# A nanobody against a mycobacterial Suppressor of fused-like protein

The surface this nanobody covers combines an exposed strand, the loops around it and neighboring helices, with hydrophobic patches lying between charged side chains. It belongs to a Suppressor of fused-like domain-containing protein from Mycobacterium. All structures and binding outcomes here come from computational prediction, not measurement.

Target sequence: MSLDSVRAHLRDYFGVEPASASVTFLGVEPIEVLRFGVGELVNYVSLGCSREPPHVEVVLRLRDPGPATGLARSMAVLAATPAVEGVELVGDALIDLGAPLWTGAPFTAMLLGPSEIPDHDAVGFLSATPITATEAAWVRLKGADAMRQAWEHDGVDVLDPYRPAAQPH

Starting nanobody: EVQLVESGGGLVQPGGSLRLSCVGSGRTSRIFIMGWYRQAPGQEPEFLARINREGYIDYADSVKGRFTISRDLAKSTVYLQMDYLKPEDTAVYYCNAGWIVSLNDAWGQGTQVTVSS

The predicted pose of the binder on its target:
């Protein structure tokens, strides 16, 4: 598999050219983060996470918050965890940075889940949903399914970059 | 594997203070974030405070201004200073330690805090 092939797949999928940022980690191959603006939405997609098992890239989708200083780095930190920490990223995993995902963000963590982006040459895709510290605590205690059920029950717009924390009832 | 042991709980009058400690042992070098949670009987667990490896701190609104988290990285220890305690602060207080990818967090056994006249 080739990261250039994955990039082309993503261009075809989103139908636009992305902006790109490269993030370097000590002792690890650089992670590139692509930003696709599609209408009022923005998608941040990692390139490089798939070098490690289970060969996935991660995608974070939001209503466009405008400048999101630090979000590309937060995505790169997530995407580097297989190489840095020796872990495999799976659905329902919690990625807890314990710090704002971007300057001023109410979110300090990400919950992984399924993505609608089709697999490409044995590279899969996982969604990353920004969540607050309170939501991350709930996920730690009750699991990812309970968090998603609470969002569904309460009609939470998880794409809203300014949303307040949801709490299960 | 990481083991966490909380201490410092007890009985205190309203308006009083307590300082909780949580000591980690075992493979603590990979701990990325530590924090405090509580649960009263019949209630859902509540996040209180947490601090990550780089020193970023986050508090729940319900305790901001009354509770203070701090740490000693050399001892793998986190503290919770609780001031102006109220009867509604009565709960079992738990320490949590996690990695950046949190599939197997460590939890302490809990320490009871009772605020009563």
């Amino acid at each position: 598999m080739s990261l250039d092939s994955v990039r082309a797949h993503l261009r075809d999928y989103f139908g636009v050219e992305p902006a790109s940022a490269s993030v370097t980690f000590l002792g690890v191959e650089p992670i590139e983060v692509l930003r696709f603006g599609v209408g009022e939405l923005v998608n941040y997609v990692s390139l490089g996470c798939s070098r490690e098992p289970p060969h996935v890239e991660v995608v974070l989708r939001l209503r466009d918050p405008g400048p999101a200083t630090g979000l590309a780095r937060s995505m790169a930190v997530l995407a580097a965890t297989p190489a840095v920490e020796g872990v495999e990223l799976v659905g329902d995993a919690l990625i807890d940075l314990g710090a704002p995902l971007w300057t001023g963000a109410p979110f300090t963590a990400m919950l992984l889940g399924p993505s609608e982006i089709p697999d490409h040459d044995a590279v899969g895709f996982l969604s990353a949903t920004p969540i607050t510290a309170t939501e991350a605590a709930w996920v730690r205690l009750k699991g990812a399914d309970a968090m998603r059920q609470a969002w569904e029950h309460d009609g939470v717009d998880v794409l809203d970059p300014y949303r307040p924390a949801a709490q299960p009832h | 594997e990481v083991q966490l042991v909380e201490s410092g709980g007890g009985l205190v009058q309203p308006g009083g203070s307590l300082r909780l400690s949580c000591v980690g042992s075992g493979r603590t070098s990979r701990i990325f974030i530590m924090g405090w949670y509580r649960q009263a009987p019949g209630q859902e667990p509540e996040f209180l405070a947490r601090i990550n490896r780089e020193g970023y701190i986050d508090y729940a609104d319900s305790v901001k201004g009354r509770f203070t988290i701090s740490r000693d990285l050399a001892k793998s220890t986190v503290y919770l200073q609780m001031d102006y305690l109220k009867p509604e602060d009565t709960a079992v207080y738990y320490c949590n330690a996690g990695w950046i990818v949190s599939l197997n967090d460590a939890w302490g056994q809990g320490t009871q805090v009772t605020v009563s006249s």

Numbering runs sequentially along each chain, without an antibody scheme. Residues belong to the nanobody unless marked as the target's. Each variant is made from, and compared with, the parent, meaning the best design so far.

## CDR2 and the base of CDR3

E54D, in CDR2, is predicted to leave the stability of the complex about the same. Neither acid makes a steady target contact, so shortening the side chain probably matters little, although nearby N52 loses its contacts with target G98. The starting design remains the parent.

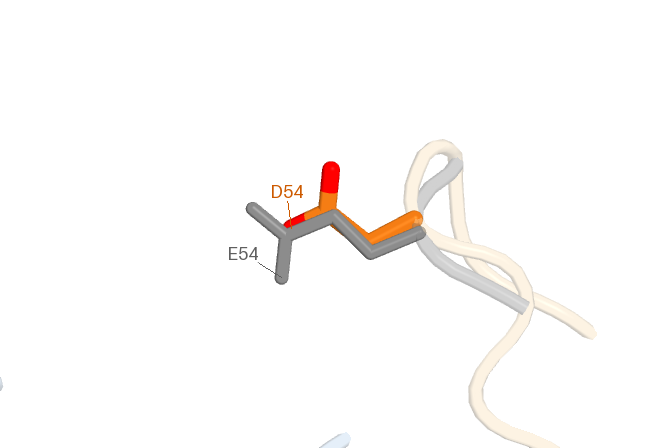
E54D, with no target residue near enough to draw; close-ups show old side chains in gray, new ones in orange and target residues in blue. The close-ups each come from a single predicted structure, whose polar contacts are dashed; the text follows the consensus of the predictions, so the two can differ.

Y56D/N96Q/G98Q is predicted to destabilize the complex severely and is dropped. In the parent, the Y56 ring in CDR2 lies against target G98, A99 and P100, while N96 and G98 in CDR3 only graze target R140. Aspartate seems a poor substitute on that nonpolar loop, but the variant cannot be placed reliably and the blame cannot be divided.

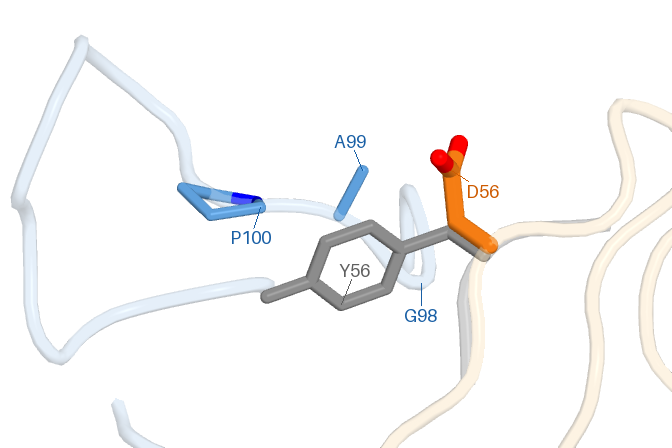
Y56D beside target G98, A99 and P100.

G98A on its own is predicted to stabilize the complex and becomes the parent. Like glycine, alanine only brushes target R140. Elsewhere, I33 gains contact with target D96, and Y56 loses contact with target G98. The methyl group may restrict CDR3's flexibility, since its own contacts explain little.

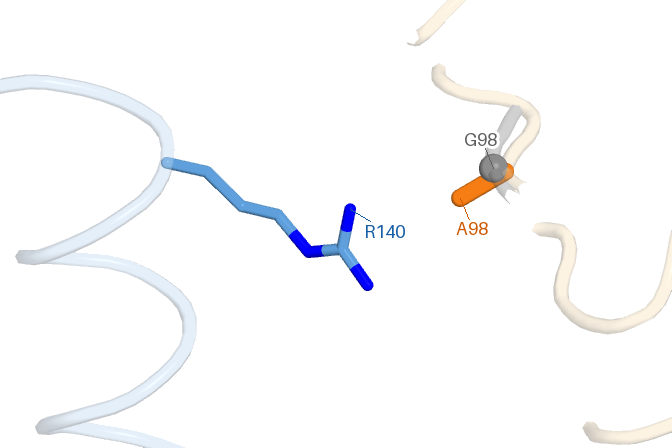
G98A beside target R140.

With D58E, in CDR2, the prediction is a less stable complex. Aspartate hardly reaches target T108 and A133, whereas the longer glutamate hydrogen bonds to that threonine. The contacts do not account for the loss, and D58 stays.

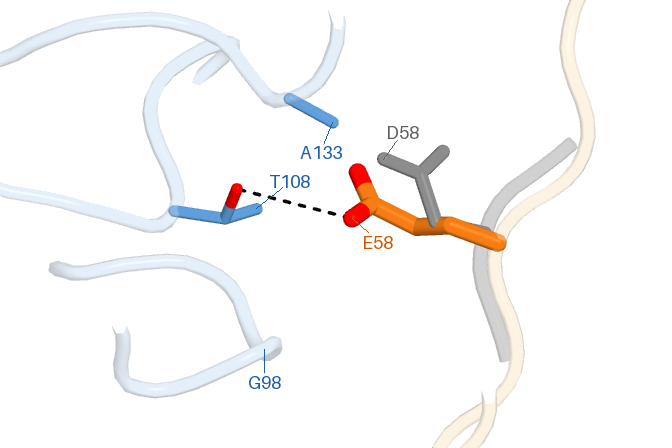
D58E with target G98, T108 and A133.

R30S/N52S/D58E is also predicted to destabilize the complex. Serine in CDR1 gives up R30's salt bridge and backbone hydrogen bond to target E85. S52 still touches target G98 but lacks the hydrogen bond to the target L97 backbone. E58 rests on target A133, and R50 loses its bond to target T108. These polar losses may outweigh a new bond from Y37 to target R140. The parent is unchanged.

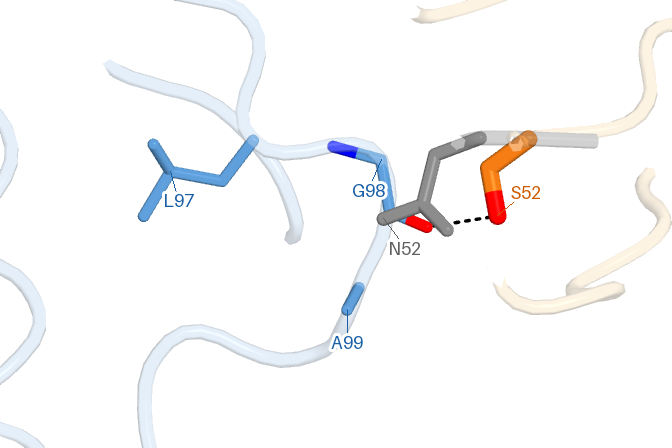
N52S beside target L97, G98 and A99.

## The target strand and the CDR3 tip

F32S/R50G/I100E is predicted to destabilize the complex greatly, and is discarded. In the parent, F32 and I100 both lean on target L97, and I100 pairs its backbone with target D96. R50 forms a salt bridge with that aspartate and hydrogen bonds to target T108. Stripping two side chains and putting an acid near target E85 and D96 could each hurt, but no dependable binding mode emerges to show which does.

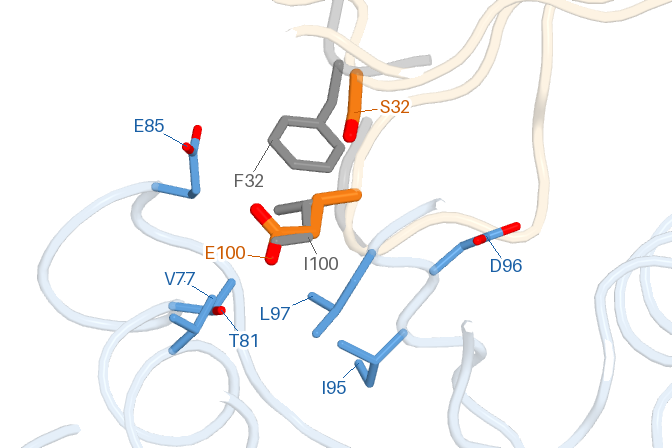
I100E and F32S with target V77, T81, E85, I95, D96 and L97.

Adding just a hydroxyl in CDR1, F32Y, is predicted to make the complex less stable. Both rings sit against target L97. The hydroxyl finds no target partner and may be costly to bury, though the contacts show no difference. F32 stays.

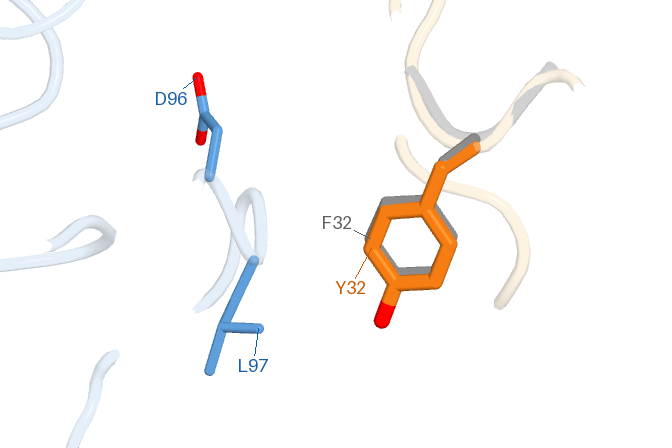
F32Y next to target D96 and L97.

V101I, in CDR3, has no clear effect on predicted stability. Isoleucine keeps valine's contacts with target V87 and I95 and trades target T81 for A93. This largely hydrophobic patch appears to accept either branched side chain, and the parent keeps valine.

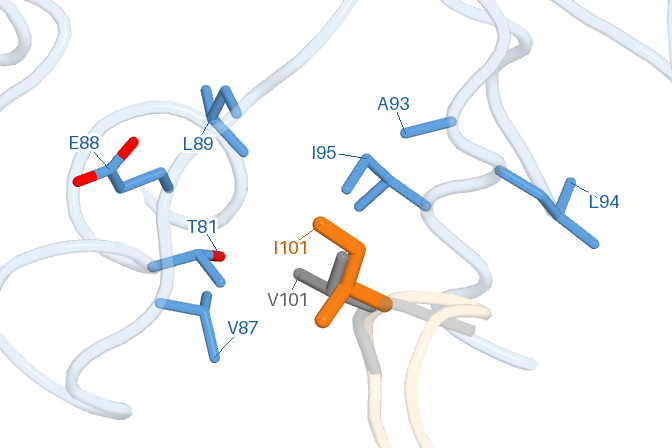
V101I among target T81, V87, E88, L89, A93, L94 and I95.

For R50A/N52Y/L103K, the predicted destabilization is large. Alanine forfeits all of R50's contacts, including the salt bridge to target D96. Y52 hydrogen bonds to that aspartate and the target G98 backbone, and K103 reaches target D92 where leucine had no steady partner. Framework E44 also loses its salt bridge to target K142 as contacts shift. Losing R50 is a plausible cause, though it is never changed alone. The variant is dropped.

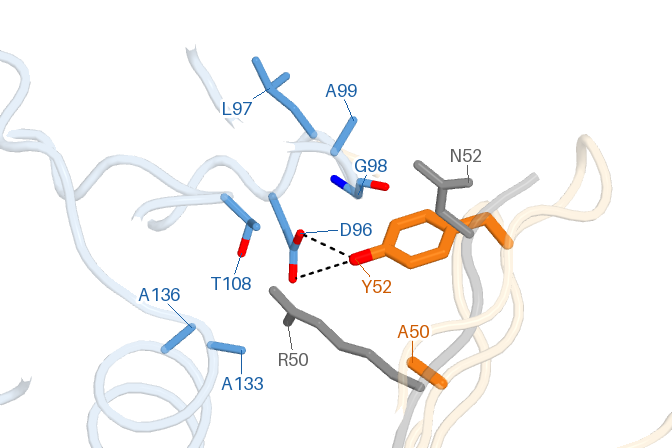
N52Y and R50A with target D96, L97, G98, A99, T108, A133 and A136.

Y56P/V101S/L103F is predicted to destabilize the complex and is set aside. Proline keeps tyrosine's contact with target A99 but not P100. S101 hydrogen bonds to target E85 instead of nestling against target T81, V87 and I95, while F103 finds no steady partner. S102 also loses its bond to target R140. The new polar contacts probably fail to repay the lost hydrophobic ones.

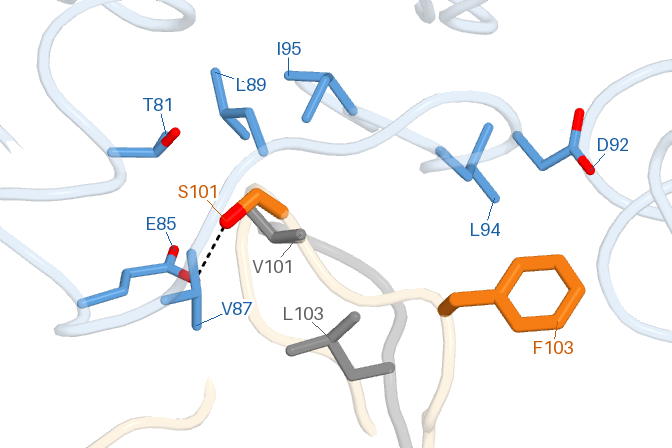
V101S and L103F with target T81, E85, V87, L89, D92, L94 and I95.

A drop in predicted stability also follows F32M/I100M/D105G. M32 no longer touches target L97, and G105 cannot make the salt bridge to target R140. M100 preserves the backbone bond to target D96 but moves its side chain from target E85 and L97 to V77, T81 and I95. Any of these could contribute, and none is kept.

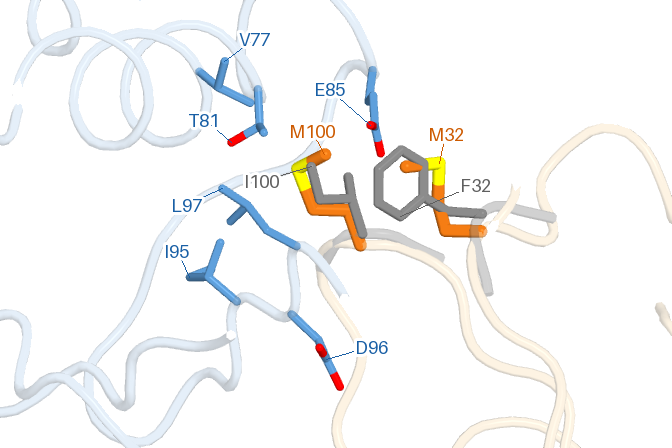
I100M and F32M with target V77, T81, E85, I95, D96 and L97.

N52S/A98Q/L103A is predicted to leave the complex about as stable as before. S52 bonds to the backbone of target G98 rather than L97. Q98 gains a hydrogen bond to target R140 while S102 loses one, which may be an even trade. Position 103 has no steady contact as leucine or alanine. The parent stands.

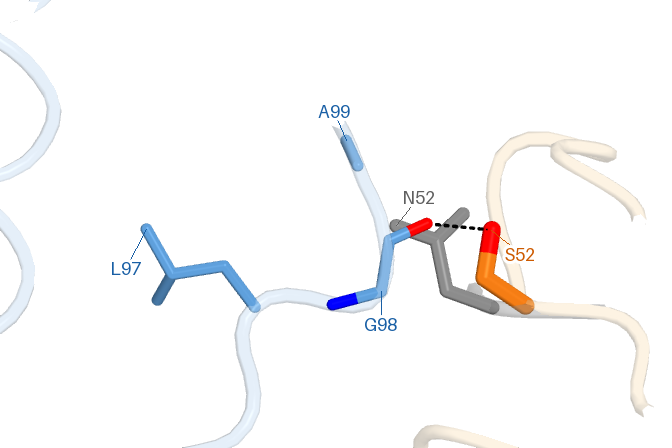
N52S near target L97, G98 and A99.

V101Y is predicted to destabilize the complex. Tyrosine retains valine's partners, adds target L89 and A93, and hydrogen bonds to the target E88 backbone. More contact is no guarantee of a better fit: since isoleucine is tolerated, the ring may simply be too bulky. Valine stays.

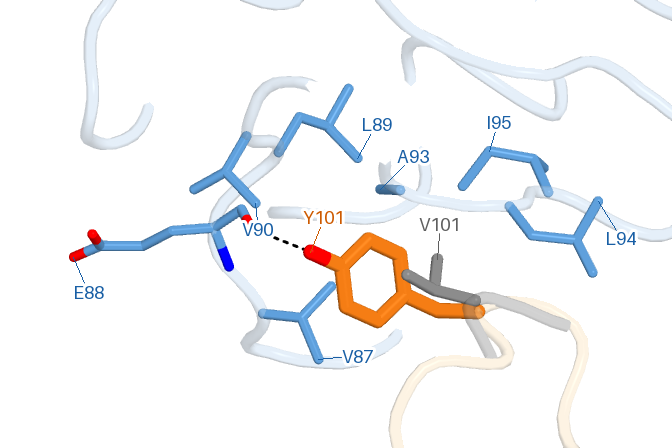
V101Y among target V87, E88, L89, V90, A93, L94 and I95.

## CDR1 and its neighboring loops

Trimming a methyl group with I33V is predicted to destabilize the complex. Valine still touches target D96 and adds target G98, so the contacts offer no explanation. I33 is retained.

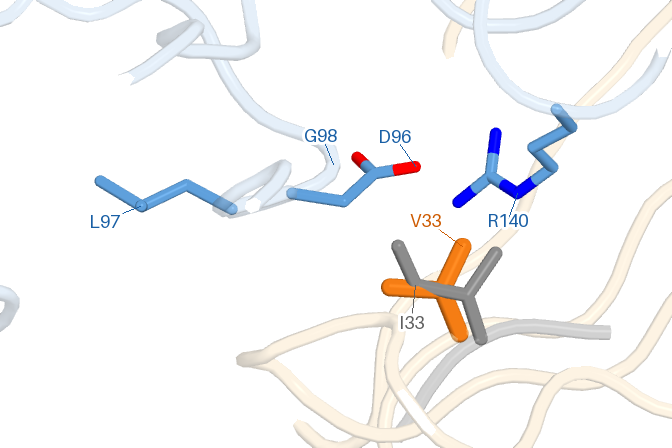
I33V with target D96, L97, G98 and R140.

W99G, in CDR3, is predicted to stabilize the complex strongly and joins G98A in the parent. Neither tryptophan nor glycine holds a steady target contact. Framework Y37 gains a hydrogen bond to target R140, while I33 loses contact with target D96 and I100 with target E85. These shifts seem small for such a gain; removing the bulky ring, or freeing the backbone, may let CDR3 settle against the strand.

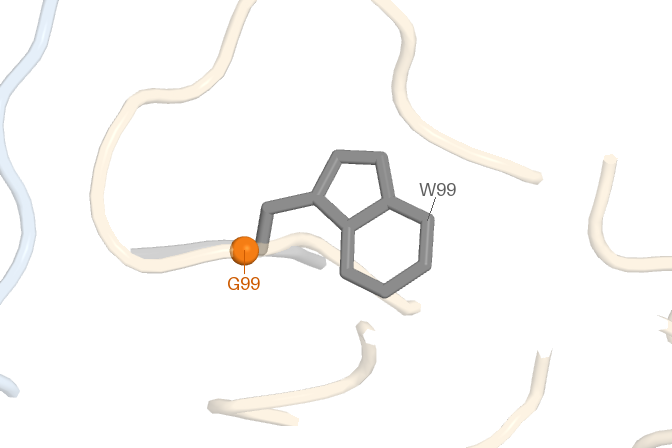
W99G, with no target residue near enough to draw.

F32N/I57A/D58E is predicted to stabilize the complex and is carried forward. N32 replaces the ring's packing on target L97 with hydrogen bonds to the backbone of target D96 and L97, a natural role for an amide. Position 57 has no steady contact before or after. E58 keeps contact with target A133 and adds a hydrogen bond to target T108. I33 now touches target D96 and G98, while Y37 loses its bond to target R140. D58E alone was unfavorable in an earlier parent, so context may matter, and no single change can take the credit.

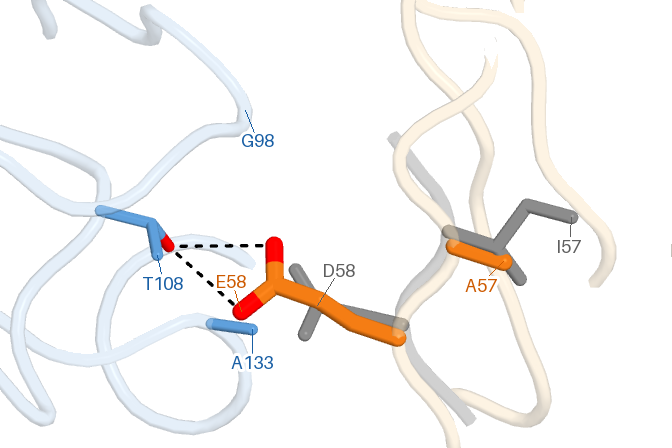
D58E and I57A with target G98, T108 and A133.

## The whole interface

The best design carries F32N/I57A/D58E/G98A/W99G. It is predicted to form a far more stable complex than the starting nanobody, with a confidently modelled interface.

Final nanobody: EVQLVESGGGLVQPGGSLRLSCVGSGRTSRINIMGWYRQAPGQEPEFLARINREGYAEYADSVKGRFTISRDLAKSTVYLQMDYLKPEDTAVYYCNAAGIVSLNDAWGQGTQVTVSS

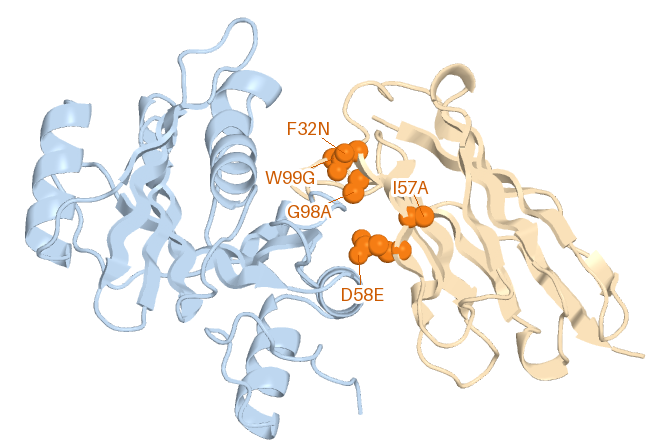
The whole final complex, with the target in pale blue, the nanobody in pale orange and side chains that differ from the start as orange spheres.

The predictions favor a CDR3 that pairs its backbone with the target strand, I100 with target D96 and S102 with target L94. They favor a medium, branched hydrophobic side chain at 101 against target V87 and I95, and small residues at 98 and 99. Position 33 does better as isoleucine than valine, and asparagine at 32, in combination with other changes, suits the exposed target backbone.

Around this core, the favored design keeps R50 opposite target D96, D105 opposite target R140, R30 near target E85 and the Y56 ring on target A99 and P100, though these are only changed in groups. Framework Y37, P45, F47 and W107 cover target A137 and L141, and E44 pairs with target K142, all untested. Positions 54 and 103 look more forgiving.

The predictions argue against tyrosine at 32 or 101, tryptophan at 99, and combinations that remove R50 or trade hydrophobic packing at 101 for polar bonds.